# A minibinder against serine acetyltransferase

The binder covers a largely hydrophobic surface of serine acetyltransferase, formed by helices near the start of the target chain and the loop that precedes them.

Target sequence: MFRRMKEDIEVVFEQDPAARSHFEVILTYSGLHAIWAHRVAHFLFKRKMFFLARTVSQISRFFTGIEIHPGAKIGRRFFIDHGMGVVIGETCEIGDNVTVFQGVTLGGTGKEKGKRHPTVKDNALIASGAKVLGSITIGENSKVGAGSVVLQDVPPNSTVVGIPGRVVIQDGVKVRNTKDLNHRDLPDPVSDKIRELENEIKSLKEELQKKEGAKDNAHSHI

Starting binder, 63 residues: HSSSSSSRESVARVAEMFLRLLESGEDITDDELDEMLDEAMSSGDGFGRFIALAIVAEAIIER

In silico complex, binder last:
């Protein structure tokens, strides 16, 4: 009876040393309220009652500061700590025992259809303000450091930090990040991303010049 | 604020009923669910009503 709700309350006591009583937790923990409201919204969403599902989700966002799209699939023992500013996108898949702190975004990159939001495997922790973007996977037992921007898959049992996110611990061992060239050059994700963007800009400029060359039909037709 | 006091009292009653059911392990009856819903709807405070309705609605889904 009430197994999932009871389990959700138990997780709060396990994870938050400030939790004092069941009564206080039930009445004042907005992460808990958001999770329960989301299960209602998700139930409606699965029955294709999309407007009502989104309405429930938005009412919950108004009161909790936590936005969970009704389509998000969320496992057992999900814990949202503090919660303000959390955003969880439509195609997110969140496993069991996942913890998410305030300001976390599990979002899409905008061009994909279908699965376009992250998958977060069991026992992962996404620290405050982290942005996990795209149809990438955060492996089980992995941790994303506060304020990180993660754009690529994260292996299991790993810690990722930074902008852009880089694995700094894997399977309990610090990852070497520079000095040994026998494993191929270590990536510089900032330089790599800049180069990638420069190539995209070049391609777009070339496309624009082709459209300008077709002047009689205006370039907007392409 | 008398409406604020009333709303907090209504939410507290819903939470107390919910806690008793959790501790007992008993299934919620239709009468208990109706009582919890009536308490939730009697709230004059939107915040308290949201919390109470979230409890009641999730309890319905878990039945």
């Amino acid at each position: 009876m009430f197994r999932r709700m009871k389990e959700d309350i138990e997780v709060v006591f396990e994870q938050d040393p400030a939790a004092r009583s069941h009564f206080e937790v039930i009445l004042t923990y907005s992460g808990l309220h958001a999770i329960w409201a989301h299960r209602v919204a998700h139930f409606l969403f699965k029955r294709k009652m999309f407007f009502l599902a989104r309405t429930v989700s938005q009412i919950s966002r108004f009161f909790t500061g936590i936005e969970i799209h009704p389509g998000a699939k969320i496992g057992r023992r999900f814990f949202i700590d503090h919660g303000m500013g959390v955003v969880i996108g439509e195609t997110c898949e969140i496993g069991d025992n996942v913890t998410v702190f305030q300001g976390v975004t599990l979002g899409g990159t905008g061009k994909e259809k279908g699965k376009r939001h992250p998958t977060v495997k069991d026992n992962a922790l996404i620290a405050s303000g982290a942005k996990v973007l795209g149809s990438i996977t955060i492996g089980e037992n992995s941790k994303v450091g506060a304020g990180s921007v993660v754009l690529q898959d994260v292996p299991p049992n790993s810690t990722v930090v930074g902008i852009p996110g880089r694995v700094v611990i894997q399977d309990g061992v610090k990852v070497r990040n520079t000095k040994d060239l026998n494993h191929r050059d270590l990536p510089d994700p900032v330089s790599d991303k800049i180069r990638e963007l420069e190539n995209e800009i070049k391609s777009l400029k070339e496309e624009l010049q082709k459209k300008e060359g077709a002047k009689d039909n205006a370039h907007s037709h392409i | 604020h008398s409406s604020s006091s009333s709303s907090r009292e209504s939410v507290a009653r819903v939470a107390e009923m919910f806690l008793r059911l959790l501790e007992s392990g008993e299934d919620i009856t239709d009468d208990e669910l109706d009582e919890m819903l009536d308490e939730a709807m009697s709230s004059g405070d939107g915040f308290g009503r949201f919390i109470a309705l979230a409890i009641v609605a999730e309890a319905i889904i878990e039945r």

The binder's first and third helices make most of the contacts, and each variant is built on the current lead, the best design so far. All structures and changes in binding come from computer prediction, not from measurement.

## Alanine 57 to valine

Binder Ala57, in the third helix, grazes target Val40. With valine, the modelled interaction gets much weaker. No reliable pose emerges, so crowding by the branched side chain is only a possible explanation.

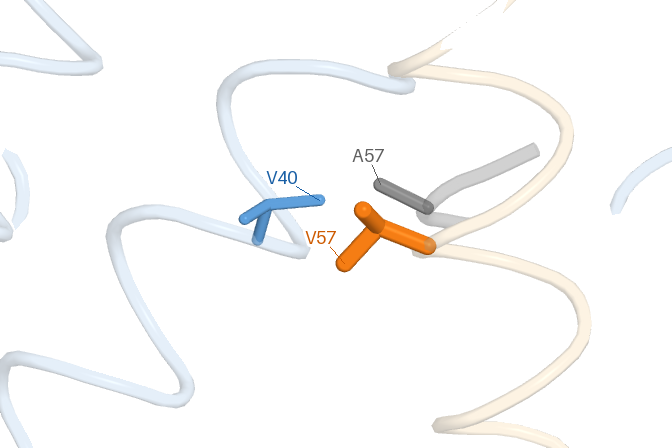
Alanine 57 to valine beside Val40, with the old side chain gray, the new one orange and target residues blue. These views use one predicted model apiece and draw its polar contacts as dashes; the discussion ignores those that don't recur across predictions.

## Alanine 15 to isoleucine

In the first helix, Ala15 rests against target Phe23 and Leu27. The modelled interaction gets stronger, making this variant the current lead. Isoleucine keeps both contacts and reaches target Ile26, probably filling hydrophobic space that a methyl group leaves empty. The gain comes even though binder Glu62 loses its hydrogen bonds to the backbone of target Arg4 and Met5.

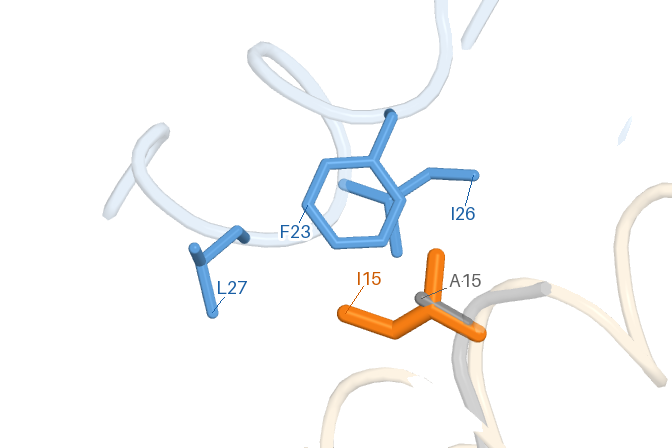
Alanine 15 to isoleucine, with target Phe23, Ile26 and Leu27.

## Phenylalanine 18 to tyrosine

Phe18, also in the first helix, nestles among target Phe2, Met5, Ile9, Ile26 and Trp36. Tyrosine makes the modelled interaction far weaker and leaves the binder's placement uncertain. This nonpolar pocket may offer neither room nor a hydrogen-bond partner for the added hydroxyl.

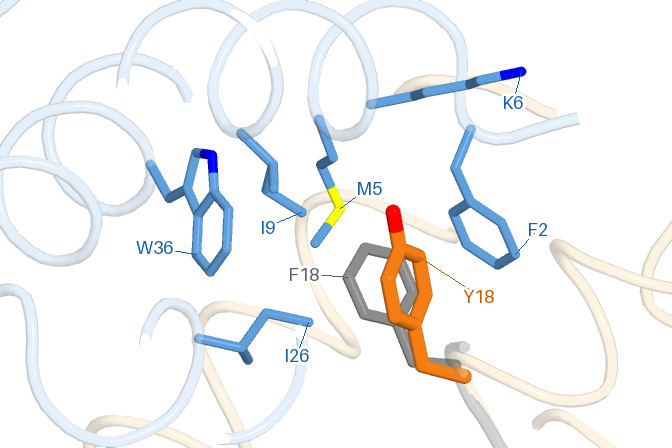
Phenylalanine 18 to tyrosine amid target Phe2, Met5, Lys6, Ile9, Ile26 and Trp36.

## Phenylalanine 18 to tyrosine, phenylalanine 50 to tryptophan, alanine 59 to lysine

Phe18 occupies the pocket just described. In the third helix, Phe50 contacts target His33, Ala37, Ile59, Ser60, Phe63 and Thr64, while Ala59 touches target Phe2. The modelled interaction weakens sharply, with no dependable pose. Tyrosine 18 does this alone, so the other two mutations cannot be judged.

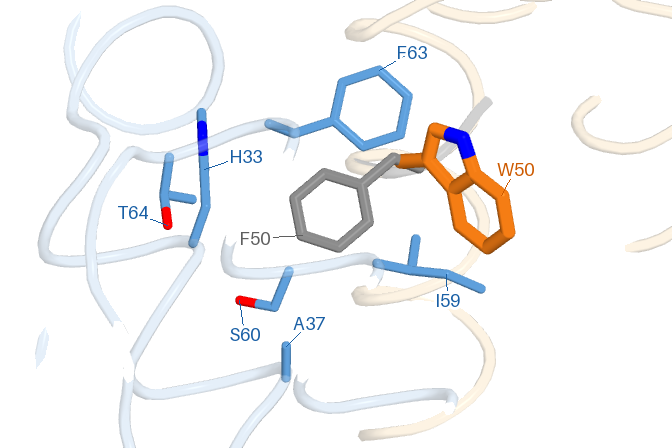
Phenylalanine 50 to tryptophan, laid onto the earlier design's pose, with target His33, Ala37, Ile59, Ser60, Phe63 and Thr64.

## Phenylalanine 50 to aspartate

Here Phe50 alone changes, in its site between target His33, Ala37 and the stretch around Phe63. Again the modelled interaction is much weaker and the pose unresolved. Aspartate presumably sacrifices the ring's broad packing and brings a charge that is costly to bury.

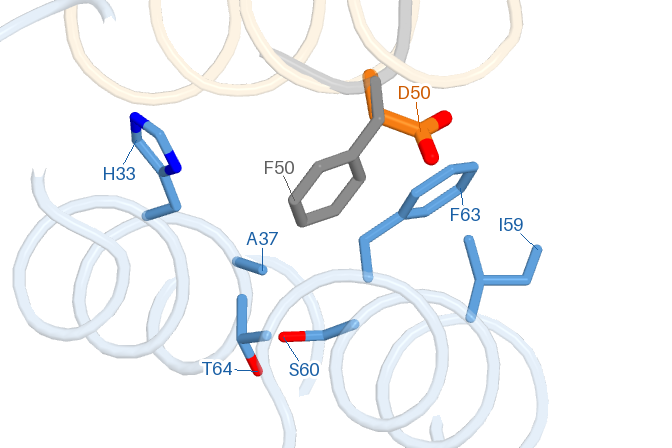
Phenylalanine 50 to aspartate, overlaid on the earlier design's pose, near target His33, Ala37, Ile59, Ser60, Phe63 and Thr64.

## Glutamate 62 to histidine

Near the binder's end, Glu62 now only brushes target Met1 and Arg4. Histidine weakens the modelled interaction. It retains just a faint touch on Met1, and the loss of a negative charge near Arg4 may contribute.

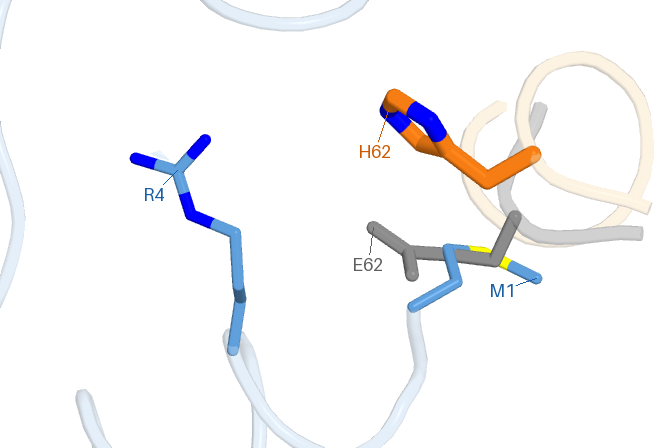
Glutamate 62 to histidine, with target Met1 and Arg4.

## Glutamate 58 to methionine

Glu58, in the third helix, lies against target Met5, Trp36 and Arg39, forming a salt bridge with the arginine. The modelled interaction gets stronger, and methionine is carried forward. It still contacts Met5 and Arg39 but exchanges Trp36 for Val40. A flexible nonpolar chain apparently suits these surroundings well enough to outweigh the lost ion pair.

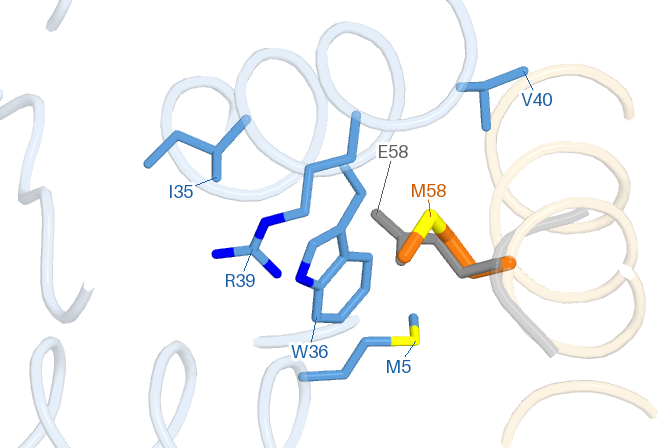
Glutamate 58 to methionine among target Met5, Ile35, Trp36, Arg39 and Val40.

## Glutamate 16 to threonine

Glu16, in the first helix, leans on target Phe23. A weaker modelled interaction follows the mutation. Threonine scarcely reaches the ring, and as a residue branched close to the backbone it may also suit the helix less well.

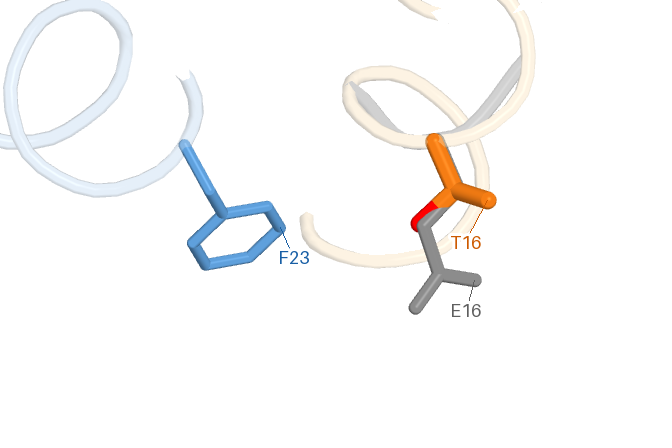
Glutamate 16 to threonine beside target Phe23.

## Phenylalanine 18 to serine

Phe18 still touches target Phe2, Met5, Ile9, Ile26 and Trp36. With serine, the modelled interaction gets far weaker. Of those partners only Phe2 remains, and several third-helix contacts shift. Taken with tyrosine, this suggests that the pocket needs a side chain both large and nonpolar.

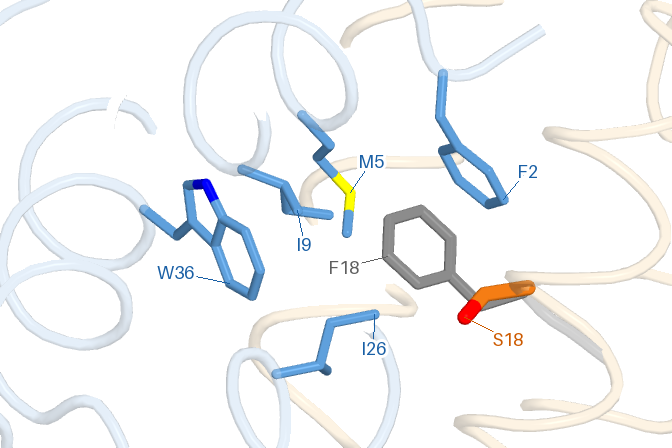
Phenylalanine 18 to serine, with target Phe2, Met5, Ile9, Ile26 and Trp36.

## Isoleucine 55 to leucine

Ile55, in the third helix, sits against target Trp36. The mutation greatly weakens the modelled interaction. Leucine keeps Trp36 and adds target Ile26, but binder Phe18 loses Trp36 and binder Ile28 loses target Met1, while Glu62 gains contacts. The different branching may disturb packing around Phe18, though the contacts do not fully explain so large a drop.

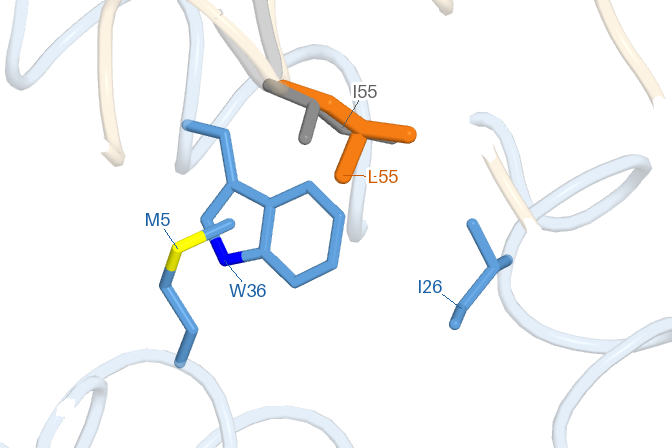
Isoleucine 55 to leucine near target Met5, Ile26 and Trp36.

## Glycine 46 to proline

Gly46, at the start of the third helix, makes only glancing contact with target Phe63. The modelled interaction strengthens, and proline joins the current lead. Its ring settles against Phe63. Proline is often well tolerated in a helix's first turn, so it may also steady the backbone here.

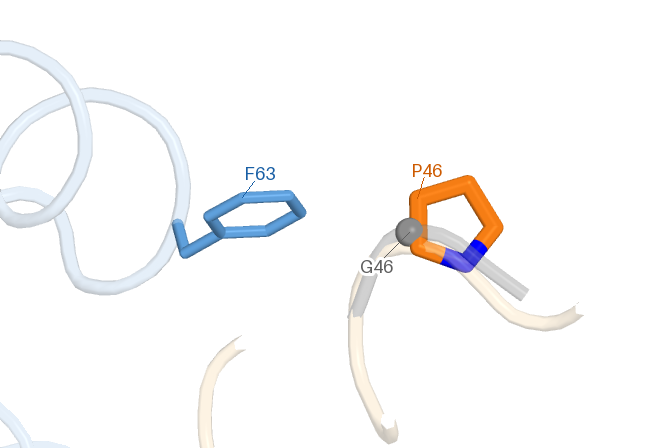
Glycine 46 to proline beside target Phe63.

## Alanine 12 to arginine

Ala12, in the first helix, touches target Phe23. Arginine leaves the modelled interaction essentially unchanged and is not adopted. It contacts the same ring, perhaps through its hydrocarbon stem while the charged tip stays in solvent.

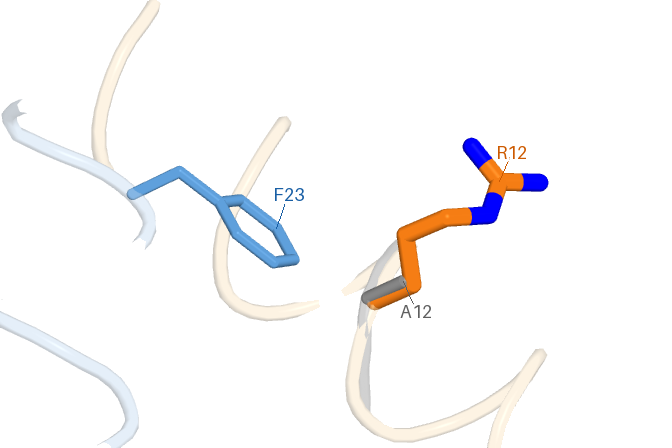
Alanine 12 to arginine, with target Phe23.

## Glutamate 39 to aspartate, phenylalanine 47 to histidine, alanine 54 to valine

Glu39, in the second helix, and Ala54, in the third, have no consistent target contact, while Phe47 meets target His33 and Phe63. Together the mutations make the modelled interaction stronger, and all three are kept.

Asp39 still has no steady partner, His47 retains only Phe63, and Val54 gains target Trp36 and Ala37. Elsewhere, Phe50 loses target His33 and Thr64, Ile55 loses Trp36, and Glu62 gains target Phe2. The valine's new packing is a plausible benefit, but no mutation's share can be separated.

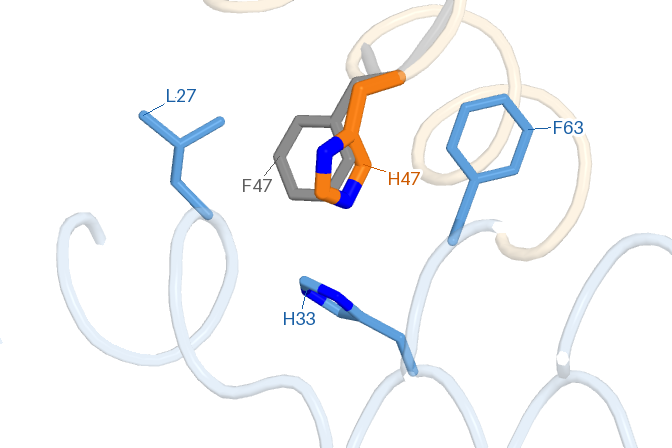
Phenylalanine 47 to histidine, with target Leu27, His33 and Phe63.

## Isoleucine 28 to valine

Ile28, in the loop after the first helix, contacts target Met1. The modelled interaction stays about the same, so the current lead keeps isoleucine. Valine preserves the contact, suggesting that the extra carbon matters little here.

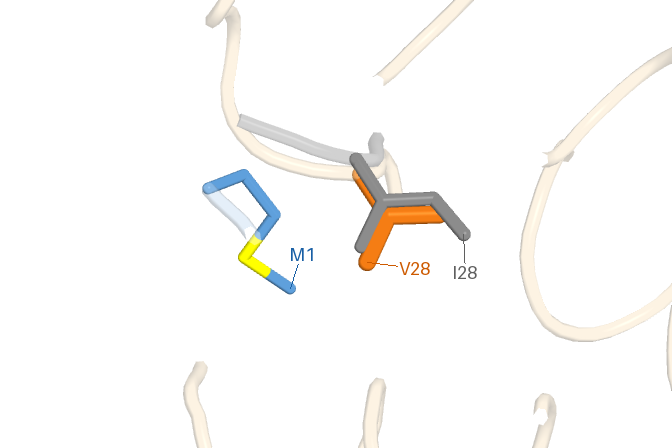
Isoleucine 28 to valine beside target Met1.

## Isoleucine 15 to leucine, glutamate 26 to valine, glutamate 62 to lysine

Ile15 covers target Phe23, Ile26 and Leu27, and the loop residue Glu26 skims target Met1. Glu62 now rests on target Phe2 and hydrogen-bonds to its backbone. This combination makes the modelled interaction much weaker.

Leu15 and Val26 keep their predecessors' contacts, but Lys62 loses Phe2 and only grazes target Met1 and Arg4. Binder Gly25 also loses its backbone hydrogen bond to Met1. A looser hold on the start of the target chain may be responsible, though no single mutation can be blamed.

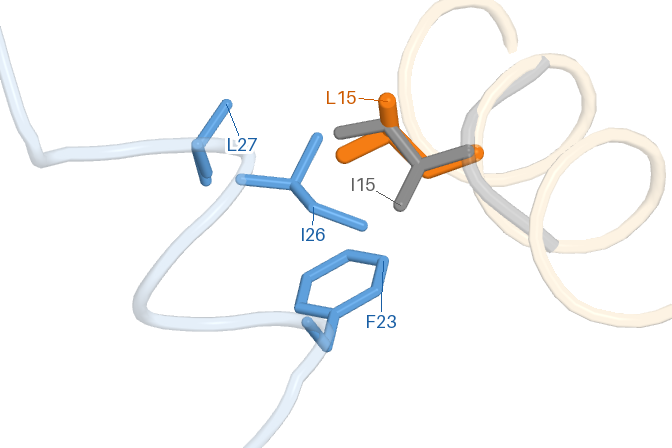
Isoleucine 15 to leucine among target Phe23, Ile26 and Leu27.

## The resulting design and what the target asks of a binder

The best design overall carries Ile15, Asp39, Pro46, His47, Val54 and Met58. Its modelled interaction is far stronger than that of the starting binder, and its interface is predicted with confidence.

Final binder: HSSSSSSRESVARVIEMFLRLLESGEDITDDELDEMLDDAMSSGDPHGRFIALVIVAMAIIER

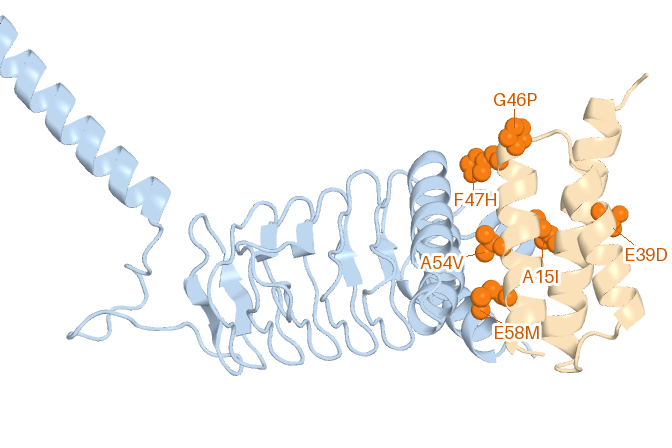
The final complex, with the target pale blue, the binder pale orange and side chains that differ from the start as orange spheres.

The predictions favor a closely fitted hydrophobic face built around two phenylalanines: binder Phe18 among target Phe2, Met5, Ile26 and Trp36, and binder Phe50 between target Ala37, Ile59, Ser60 and Phe63. Around these, they favor isoleucine at binder position 15 against target Phe23, Ile26 and Leu27, methionine at 58 beside target Met5, Arg39 and Val40, and proline at 46 against target Phe63. Valine 54 and histidine 47 are supported only as part of a combination with aspartate 39.

Glutamate is preferred to threonine at binder position 16 and to histidine at 62, whereas positions 12 and 28 tolerate the alternatives tried. The predictions argue against a hydroxyl-bearing residue at 18, aspartate at 50, valine at 57 and leucine at 55. Added nonpolar bulk seems to pay only where its shape fits the space available.